# Fitting a nanobody to a mycobacterial SCP2 domain

How does a protein grip a surface that water already solvates well? This site, on an SCP2 domain-containing protein from Mycobacterium, is largely helical and rich in charged side chains, most of them acidic. A binder must compensate for the water it displaces from them.

Target sequence: MTFFKSTEQLYDVFTGFMKDMAADPELGPKFVKSRTAFRINYTDPEASILVDCKHDPIQIVEGPSNTQPDVELTMKADNGHLFWMGQLKITTAITRRKVKVNGQITKMMNLLPALDPAFARYRTYLAENGYDDLLVTEG

Starting nanobody (VHH): QLQLVESGGGLVQAGGSMRLSCAASGSIYSKRMGWHRQAPGKQRELVAAIPFERPEYDDSVKGRFTISRDNTKNTVYLQMNSLKVEDTAVYYCARLKRPYEEVNYWGQGTQVTVSS

Predicted starting complex, target first:
């Protein structure tokens, strides 16, 4: 099943959520303290988001960027959605090649425990921002 | 809880320019923001939206109006150029939902009057 109808919808959902997390008084400082630039490349649809936590406020850039990321992740957009829904474990996804990670993988792994509250937050974000249809996954 | 206060409206001649500002009482960093307008005897209509960094415009203002935001000042702007008498309306700042006809919060409005 394809969750996103377009690259524009993907950006509206994912950029918005990443900004929501960055603005959170608990999550935001943890991301800033990581001093890490992440690039997430999506396929089906094609999209790319830079989350540069070397800035405060965190700089989020859609599409191509000259910034060299410390960590680069590649995945189908559907797997990006399932991850934030709490339905995809990152370590399993890497082993099964659903998520490809390049660069300083330890920086990503060190941040993962901080993301526990983000999964419920993503579902709330979708409901509050008019994306109720994305709350339905195949189960 | 988010309060929006518009400013910058007034009287302007056709062909002129005007800049509207919308000051928010809290952070707009993660919010979808926009401008609606209501002309006399008409319903409120979306003029421009800025879901984060991607401006979107009603066809009637495309190329003449520019929406922008300064997240450090929690302010949204509407630069209006090449103004027409038809642009006369009360302009409202809004925090938007999807679809953009749904609005979480409205400002009090600022009058823009374009004279021929």
């Amino acid at each position: 099943m394809t969750f996103f109808k377009s690259t524009e919808q993907l950006y509206d959902v994912f950029t918005g959520f990443m900004k929501d997390m960055a603005a959170d008084p608990e999550l935001g400082p943890k991301f800033v303290k990581s001093r890490t630039a992440f690039r997430i490349n999506y396929t089906d649809p094609e999209a790319s988001i830079l989350v540069d936590c070397k800035h405060d406020p965190i700089q989020i850039v859609e599409g191509p960027s000259n910034t060299q990321p410390d960590v680069e992740l590649t995945m189908k957009a559907d797997n990006g959605h399932l991850f934030w829904m709490g339905q995809l474990k990152i370590t399993t996804a890497i082993t099964r090649r659903k998520v490809k990670v390049n660069g300083q993988i330890t920086k990503m792994m060190n941040l993962l425990p901080a993301l526990d509250p983000a999964f419920a937050r993503y579902r709330t974000y979708l409901a509050e921002n008019g994306y109720d249809d994305l709350l339905v996954t195949e189960g | 809880q988010l309060q929006l206060v518009e400013s910058g409206g007034g009287l302007v001649q056709a062909g002129g320019s005007m800049r509207l500002s919308c000051a928010a009482s809290g952070s707009i960093y993660s919010k979808r923001m926009g401008w609606h307008r209501q002309a006399p005897g008409k319903q409120r209509e979306l003029v421009a939206a800025i879901p984060f960094e991607r401006p979107e415009y009603d066809d009637s203002v495309k190329g003449r109006f520019t929406i922008s935001r300064d997240n450090t000042k929690n302010t949204v702007y509407l630069q209006m150029n090449s103004l027409k008498v038809e642009d006369t309306a009360v302009y409202y700042c809004a925090r938007l939902k999807r679809p953009y006809e749904e609005v979480n919060y409205w400002g009090q409005g600022t009058q823009v009057t374009v004279s021929s």

Structures and outcomes alike come from computational prediction, not from an assay. Numbering runs sequentially along each chain, without an antibody scheme, and residues belong to the binder unless marked as the target's. Each mutant is compared with the working design, the best so far.

## 1. Position 29 in CDR1

What does histidine in place of Tyr29 do to the strength of the complex? It is predicted to weaken it.

Tyr29 rests against target Lys19, Ala22 and Ala23 and hydrogen-bonds to the backbone of target Ile58. The mutant has no reliable pose, but histidine may be too short to bridge helix and loop. Tyrosine stays.

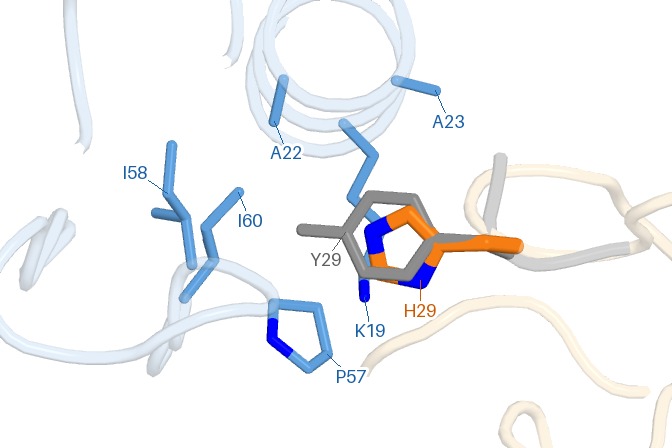
Histidine (orange) in place of Tyr29 (gray), overlaid on the earlier pose near target Lys19, Ala23 and Ile58 (blue). In every panel, a dashed line is a polar contact in that particular model; the text follows the consensus of the predictions, so the two can differ.

## 2. Position 97 in CDR3

Is arginine in place of Lys97 likely to reinforce the interaction? Yes, reinforcement is predicted.

Lysine only grazes target Glu128 and Gly130. Arginine hydrogen-bonds to the backbone of target Ala127 and Glu128 and lies against target Asn129, which gains a backbone hydrogen bond with binder Arg98. The broad guanidinium group probably suits the carbonyls at this helix end. Arg97 is kept.

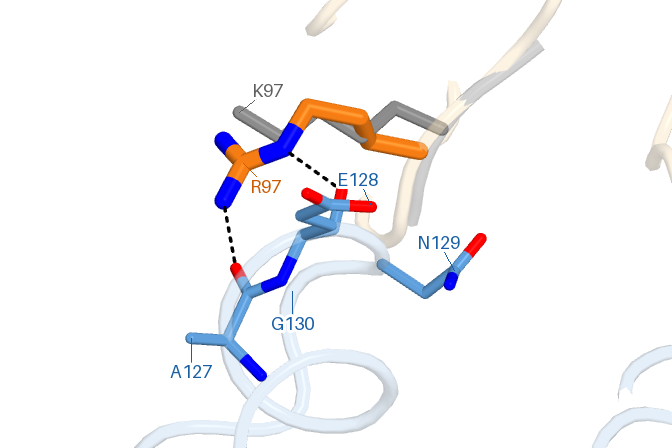
Arginine in place of Lys97, beside target Ala127, Glu128 and Asn129.

## 3. Position 30 in CDR1

Is lysine in place of Ser30 an improvement for binding? No, it is a large predicted step backward.

Serine sits against target Lys19 and Asp20. The mutant cannot be placed confidently; a long, positive side chain may crowd this spot and repel the target's lysine. Serine stays.

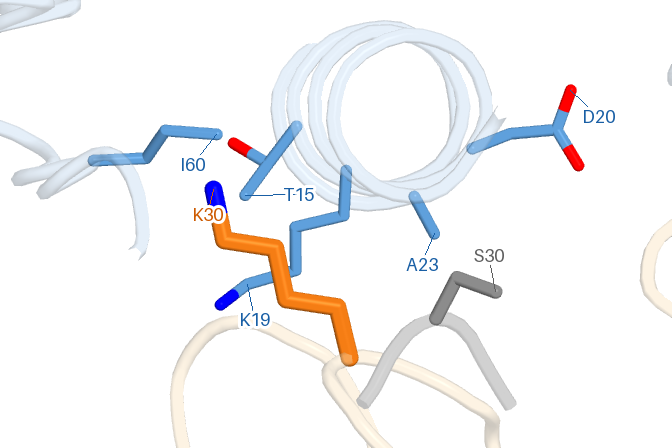
Lysine in place of Ser30, overlaid on the earlier pose near target Lys19 and Asp20.

## 4. Position 54 in CDR2

With asparagine in place of Arg54, should we expect the binder to improve? No, expect a decline.

Arginine forms a salt bridge with Glu62 on a target strand. Asparagine, shorter and neutral, scarcely reaches it, and binder Arg32 also loses its packing against target Asn129. Arg54 stays.

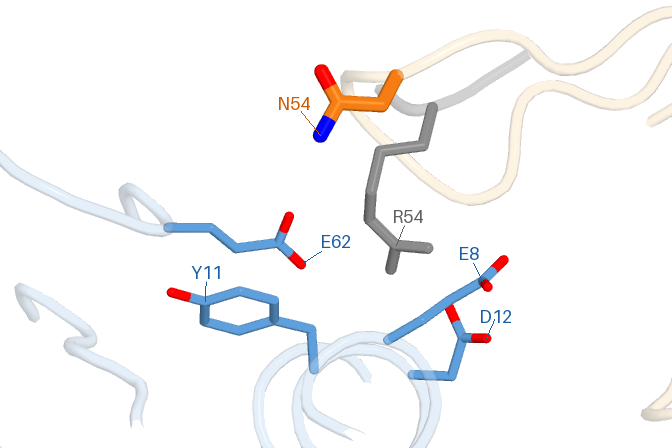
Asparagine in place of Arg54, near target Asp12 and Glu62.

## 5. Positions 52 and 54 in CDR2

Would threonine in place of Phe52, with leucine in place of Arg54, improve our hit? No, a large setback is predicted.

Phe52 covers target Gly16 and Lys19, while Arg54 pairs with target Glu62. No dependable pose emerges for the mutant. Losing the ring, the charge or both could be responsible, and neither mutation is kept.

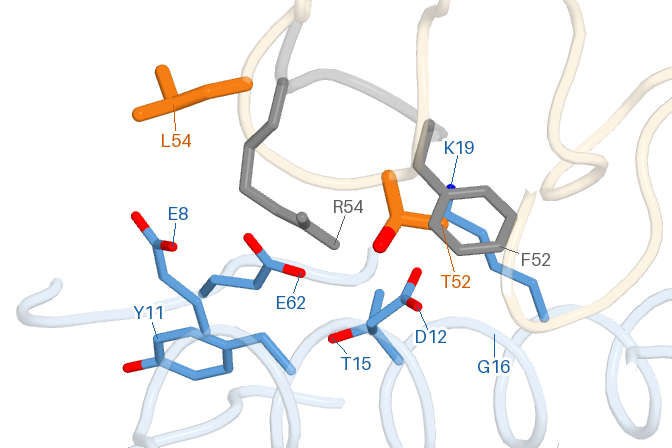
Threonine and leucine in place of Phe52 and Arg54, overlaid on the earlier pose near target Gly16, Lys19 and Glu62.

## 6. Position 32 in CDR1

Is binding increased, decreased or unchanged by glycine in place of Arg32? Predicted binding is greatly decreased.

Arginine forms a salt bridge with target Asp12 and hydrogen-bonds to its backbone and to target Tyr125, Asn129 and Tyr131. The mutant's placement is uncertain, but glycine probably leaves a gap and loosens the loop. It is not adopted.

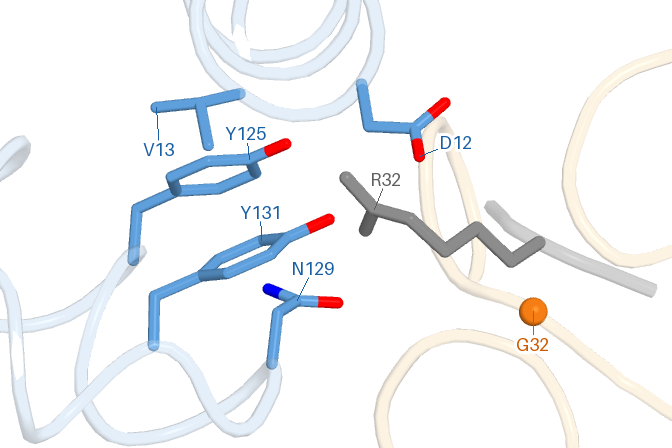
Glycine in place of Arg32, near target Asp12, Tyr125, Asn129 and Tyr131.

## 7. Position 32 in CDR1

What does methionine in place of Arg32 do to the complex? It is predicted to strengthen it.

Methionine gives up arginine's polar bonds and simply leans on target Asn129, so the contacts alone do not explain the gain. Perhaps it fills the space without the cost of burying a charge. Met32 joins the working design.

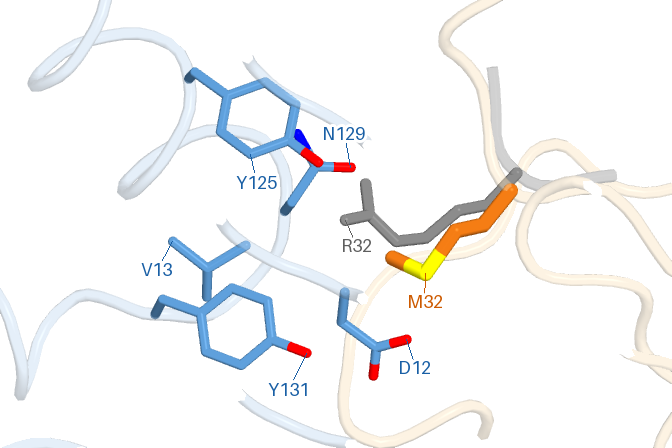
Methionine in place of Arg32, near target Asp12, Asn129 and Tyr131.

## 8. Position 54 in CDR2

Is serine in place of Arg54 likely to reinforce the interaction? No, it is expected to undermine it severely.

Arg54 now forms salt bridges with target Asp12 and Glu62, whereas serine merely brushes the latter. A new salt bridge between binder Glu53 and target Lys19 apparently cannot compensate. As with asparagine, reach and charge seem to be missing. Arginine stays.

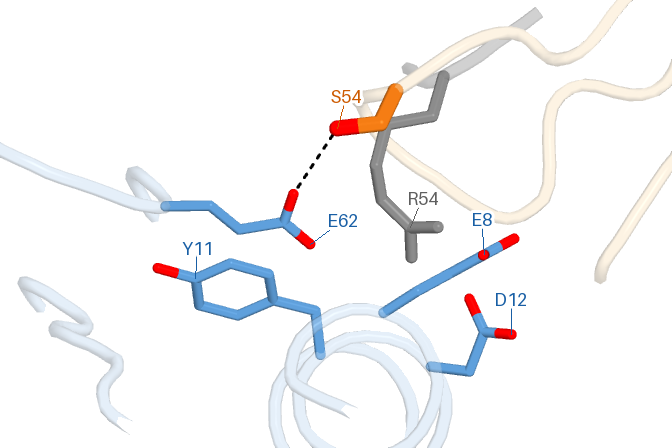
Serine in place of Arg54, near target Asp12 and Glu62.

## 9. Position 98 in CDR3

Is tyrosine in place of Arg98 an improvement on the working design? No, the prediction is a large step backward.

Arg98 pairs with target Asp12, lies against target Tyr131 and bonds backbone to backbone with target Asn129. The mutant has no trustworthy pose; removing a positive charge may be costly on this acidic surface. The working design is unchanged.

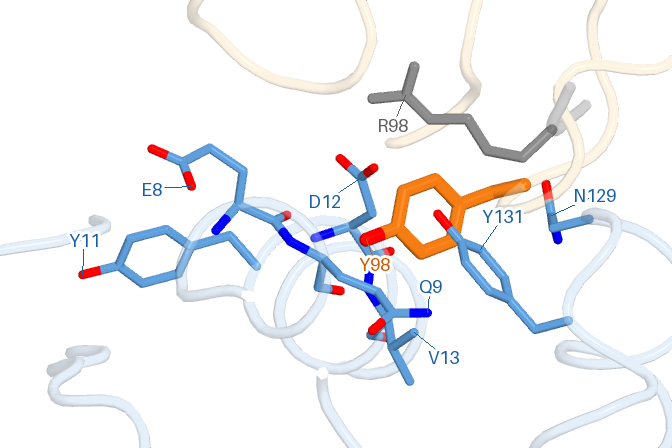
Tyrosine in place of Arg98, overlaid on the earlier pose near target Asp12, Asn129 and Tyr131.

## 10. Position 104 in CDR3

Should we expect improvement from aspartate in place of Asn104? No, expect a decline.

Asparagine hydrogen-bonds to the backbone of target Glu128. Aspartate, which lacks the amide donor and may be repelled, holds no lasting contact. Phe52 gains packing against target Thr15, but Met32 loses contact with target Asn129, and Arg98 with target Asn129 and Tyr131. Asparagine stays.

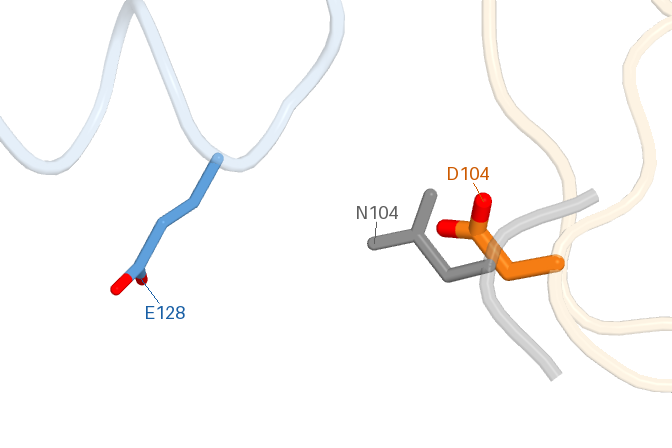
Aspartate in place of Asn104, beside target Glu128.

## 11. Position 95 in CDR3

Would histidine in place of Arg95 improve our hit? No, it is a predicted setback.

Arginine hydrogen-bonds to target Asn129. Histidine, probably too short, hardly meets that residue, and Met32 stops packing against it too. Arginine stays.

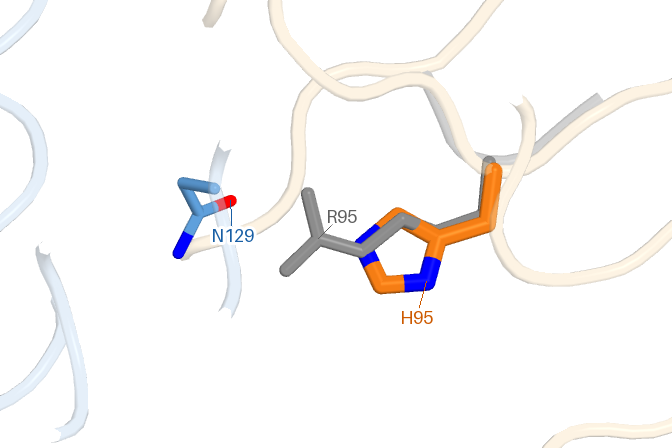
Histidine in place of Arg95, beside target Asn129.

## 12. Positions 56 in CDR2 and 98 in CDR3

How does binding change with lysine in place of Glu56 and tyrosine in place of Arg98? Predicted binding increases.

Glu56 has no stable target contact, whereas lysine forms a salt bridge with target Glu8. Tyr98 keeps the contacts with target Asn129 and Tyr131 but loses the salt bridge to target Asp12, which now hydrogen-bonds to binder Tyr100. Met32 loses its packing against target Asn129.

Since Tyr98 alone fares much worse, Lys56 makes the difference in this pairing, possibly by restoring positive charge. Whether tyrosine adds anything is unknown. Both mutations are kept.

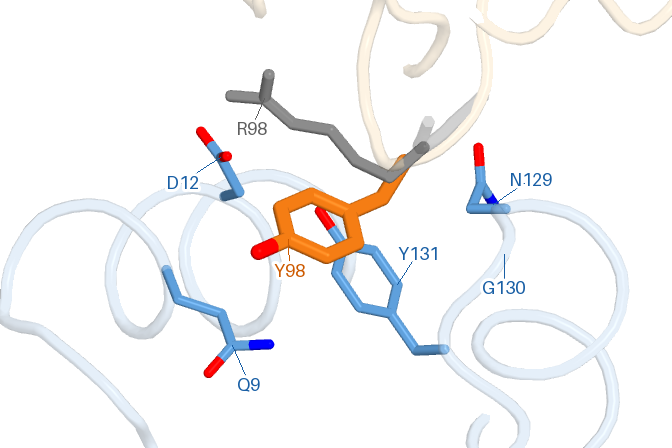
Tyrosine in place of Arg98, near target Asp12, Asn129 and Tyr131.

## 13. Positions 29 and 30 in CDR1

What do isoleucine in place of Tyr29 and threonine in place of Ser30 do to the complex? They are predicted to weaken it greatly.

Ile29 touches target Ala23 but cannot keep tyrosine's bond to target Ile58. Thr30 meets target Asp20 and Asn129, and both positions leave target Lys19. Contacts shift elsewhere too: Arg54 loses packing against target Glu62, and Asn104 its bond to target Glu128. Neither mutation can be blamed separately, and both are dropped.

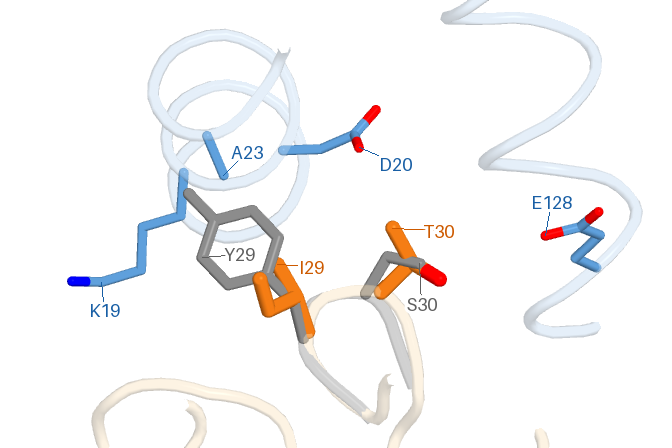
Isoleucine and threonine in place of Tyr29 and Ser30, with the old binder overlaid on the new pose near target Lys19, Asp20 and Ala23.

## 14. Position 32 in CDR1

Is isoleucine in place of Met32 likely to reinforce the interaction? Yes, according to the prediction.

Methionine now only skims target Asn129 and Tyr131. Isoleucine settles against target Asp12, and Arg97 picks up a hydrogen bond to the backbone of target Glu128. A stiffer, branched side chain may fit this space better. Ile32 is kept.

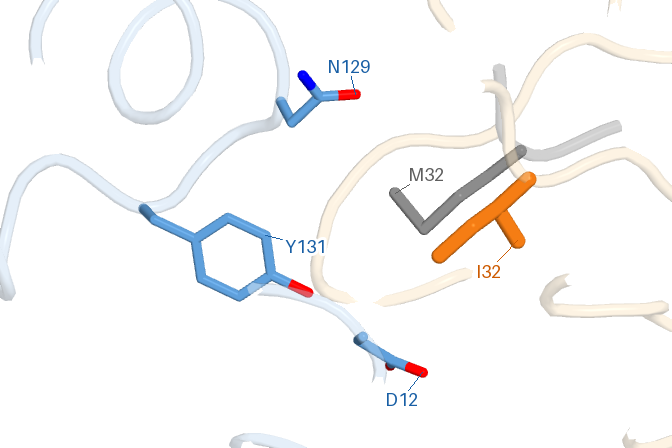
Isoleucine in place of Met32, near target Asp12, Asn129 and Tyr131.

## 15. Positions 29 in CDR1 and 56 in CDR2

Is aspartate in place of Tyr29, with tyrosine in place of Lys56, an improvement? No, it is a large predicted step backward.

The mutations remove the ring spanning target Lys19 and Ile58 and the charge paired with target Glu8. The mutant has no convincing pose, and either loss, or the added negative charge, could be responsible. Neither mutation is kept.

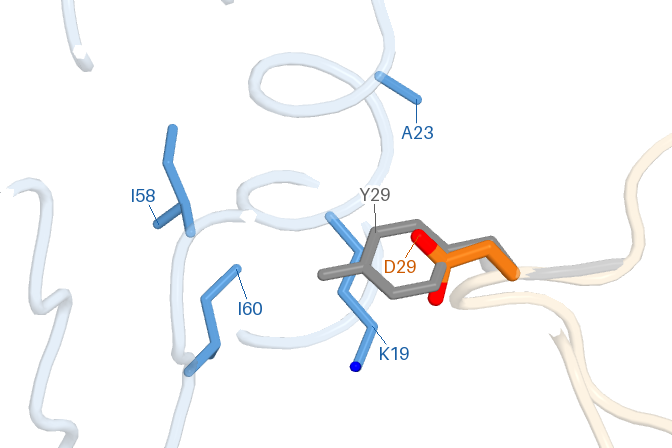
Aspartate in place of Tyr29, overlaid on the earlier pose near target Lys19, Ala23 and Ile58.

## The resulting design

The best design is mutant 14, carrying Ile32, Lys56, Arg97 and Tyr98. It is predicted to bind far better than the start, with a confidently modelled interface.

Final sequence: QLQLVESGGGLVQAGGSMRLSCAASGSIYSKIMGWHRQAPGKQRELVAAIPFERPKYDDSVKGRFTISRDNTKNTVYLQMNSLKVEDTAVYYCARLRYPYEEVNYWGQGTQVTVSS

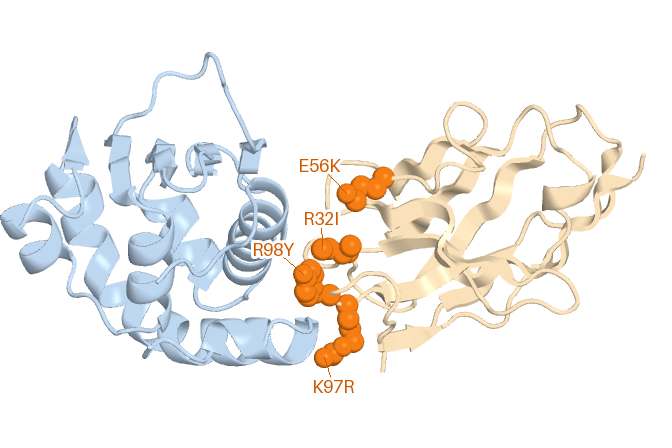
The final complex, with the target pale blue, the binder pale orange and side chains that differ from the start as orange spheres.

## What this target wants

The predictions favor long, positive side chains facing the acids: Arg54 for target Asp12 and Glu62, and Lys56 for target Glu8. Around target Lys19, they favor aromatic Tyr29 and Phe52 alongside a small Ser30, though Phe52 is never varied alone. Position 32 does best with nonpolar bulk.

At target Glu128 and Asn129, they favor the hydrogen-bond donors Arg95, Arg97 and Asn104. Tyr98 covers target Tyr131 and Tyr100 bonds to target Asp12, but tyrosine at 98 is favored only together with Lys56.

They argue against shortening Arg54 or Arg95, replacing Tyr29, and placing lysine at 30, glycine at 32 or aspartate at 104.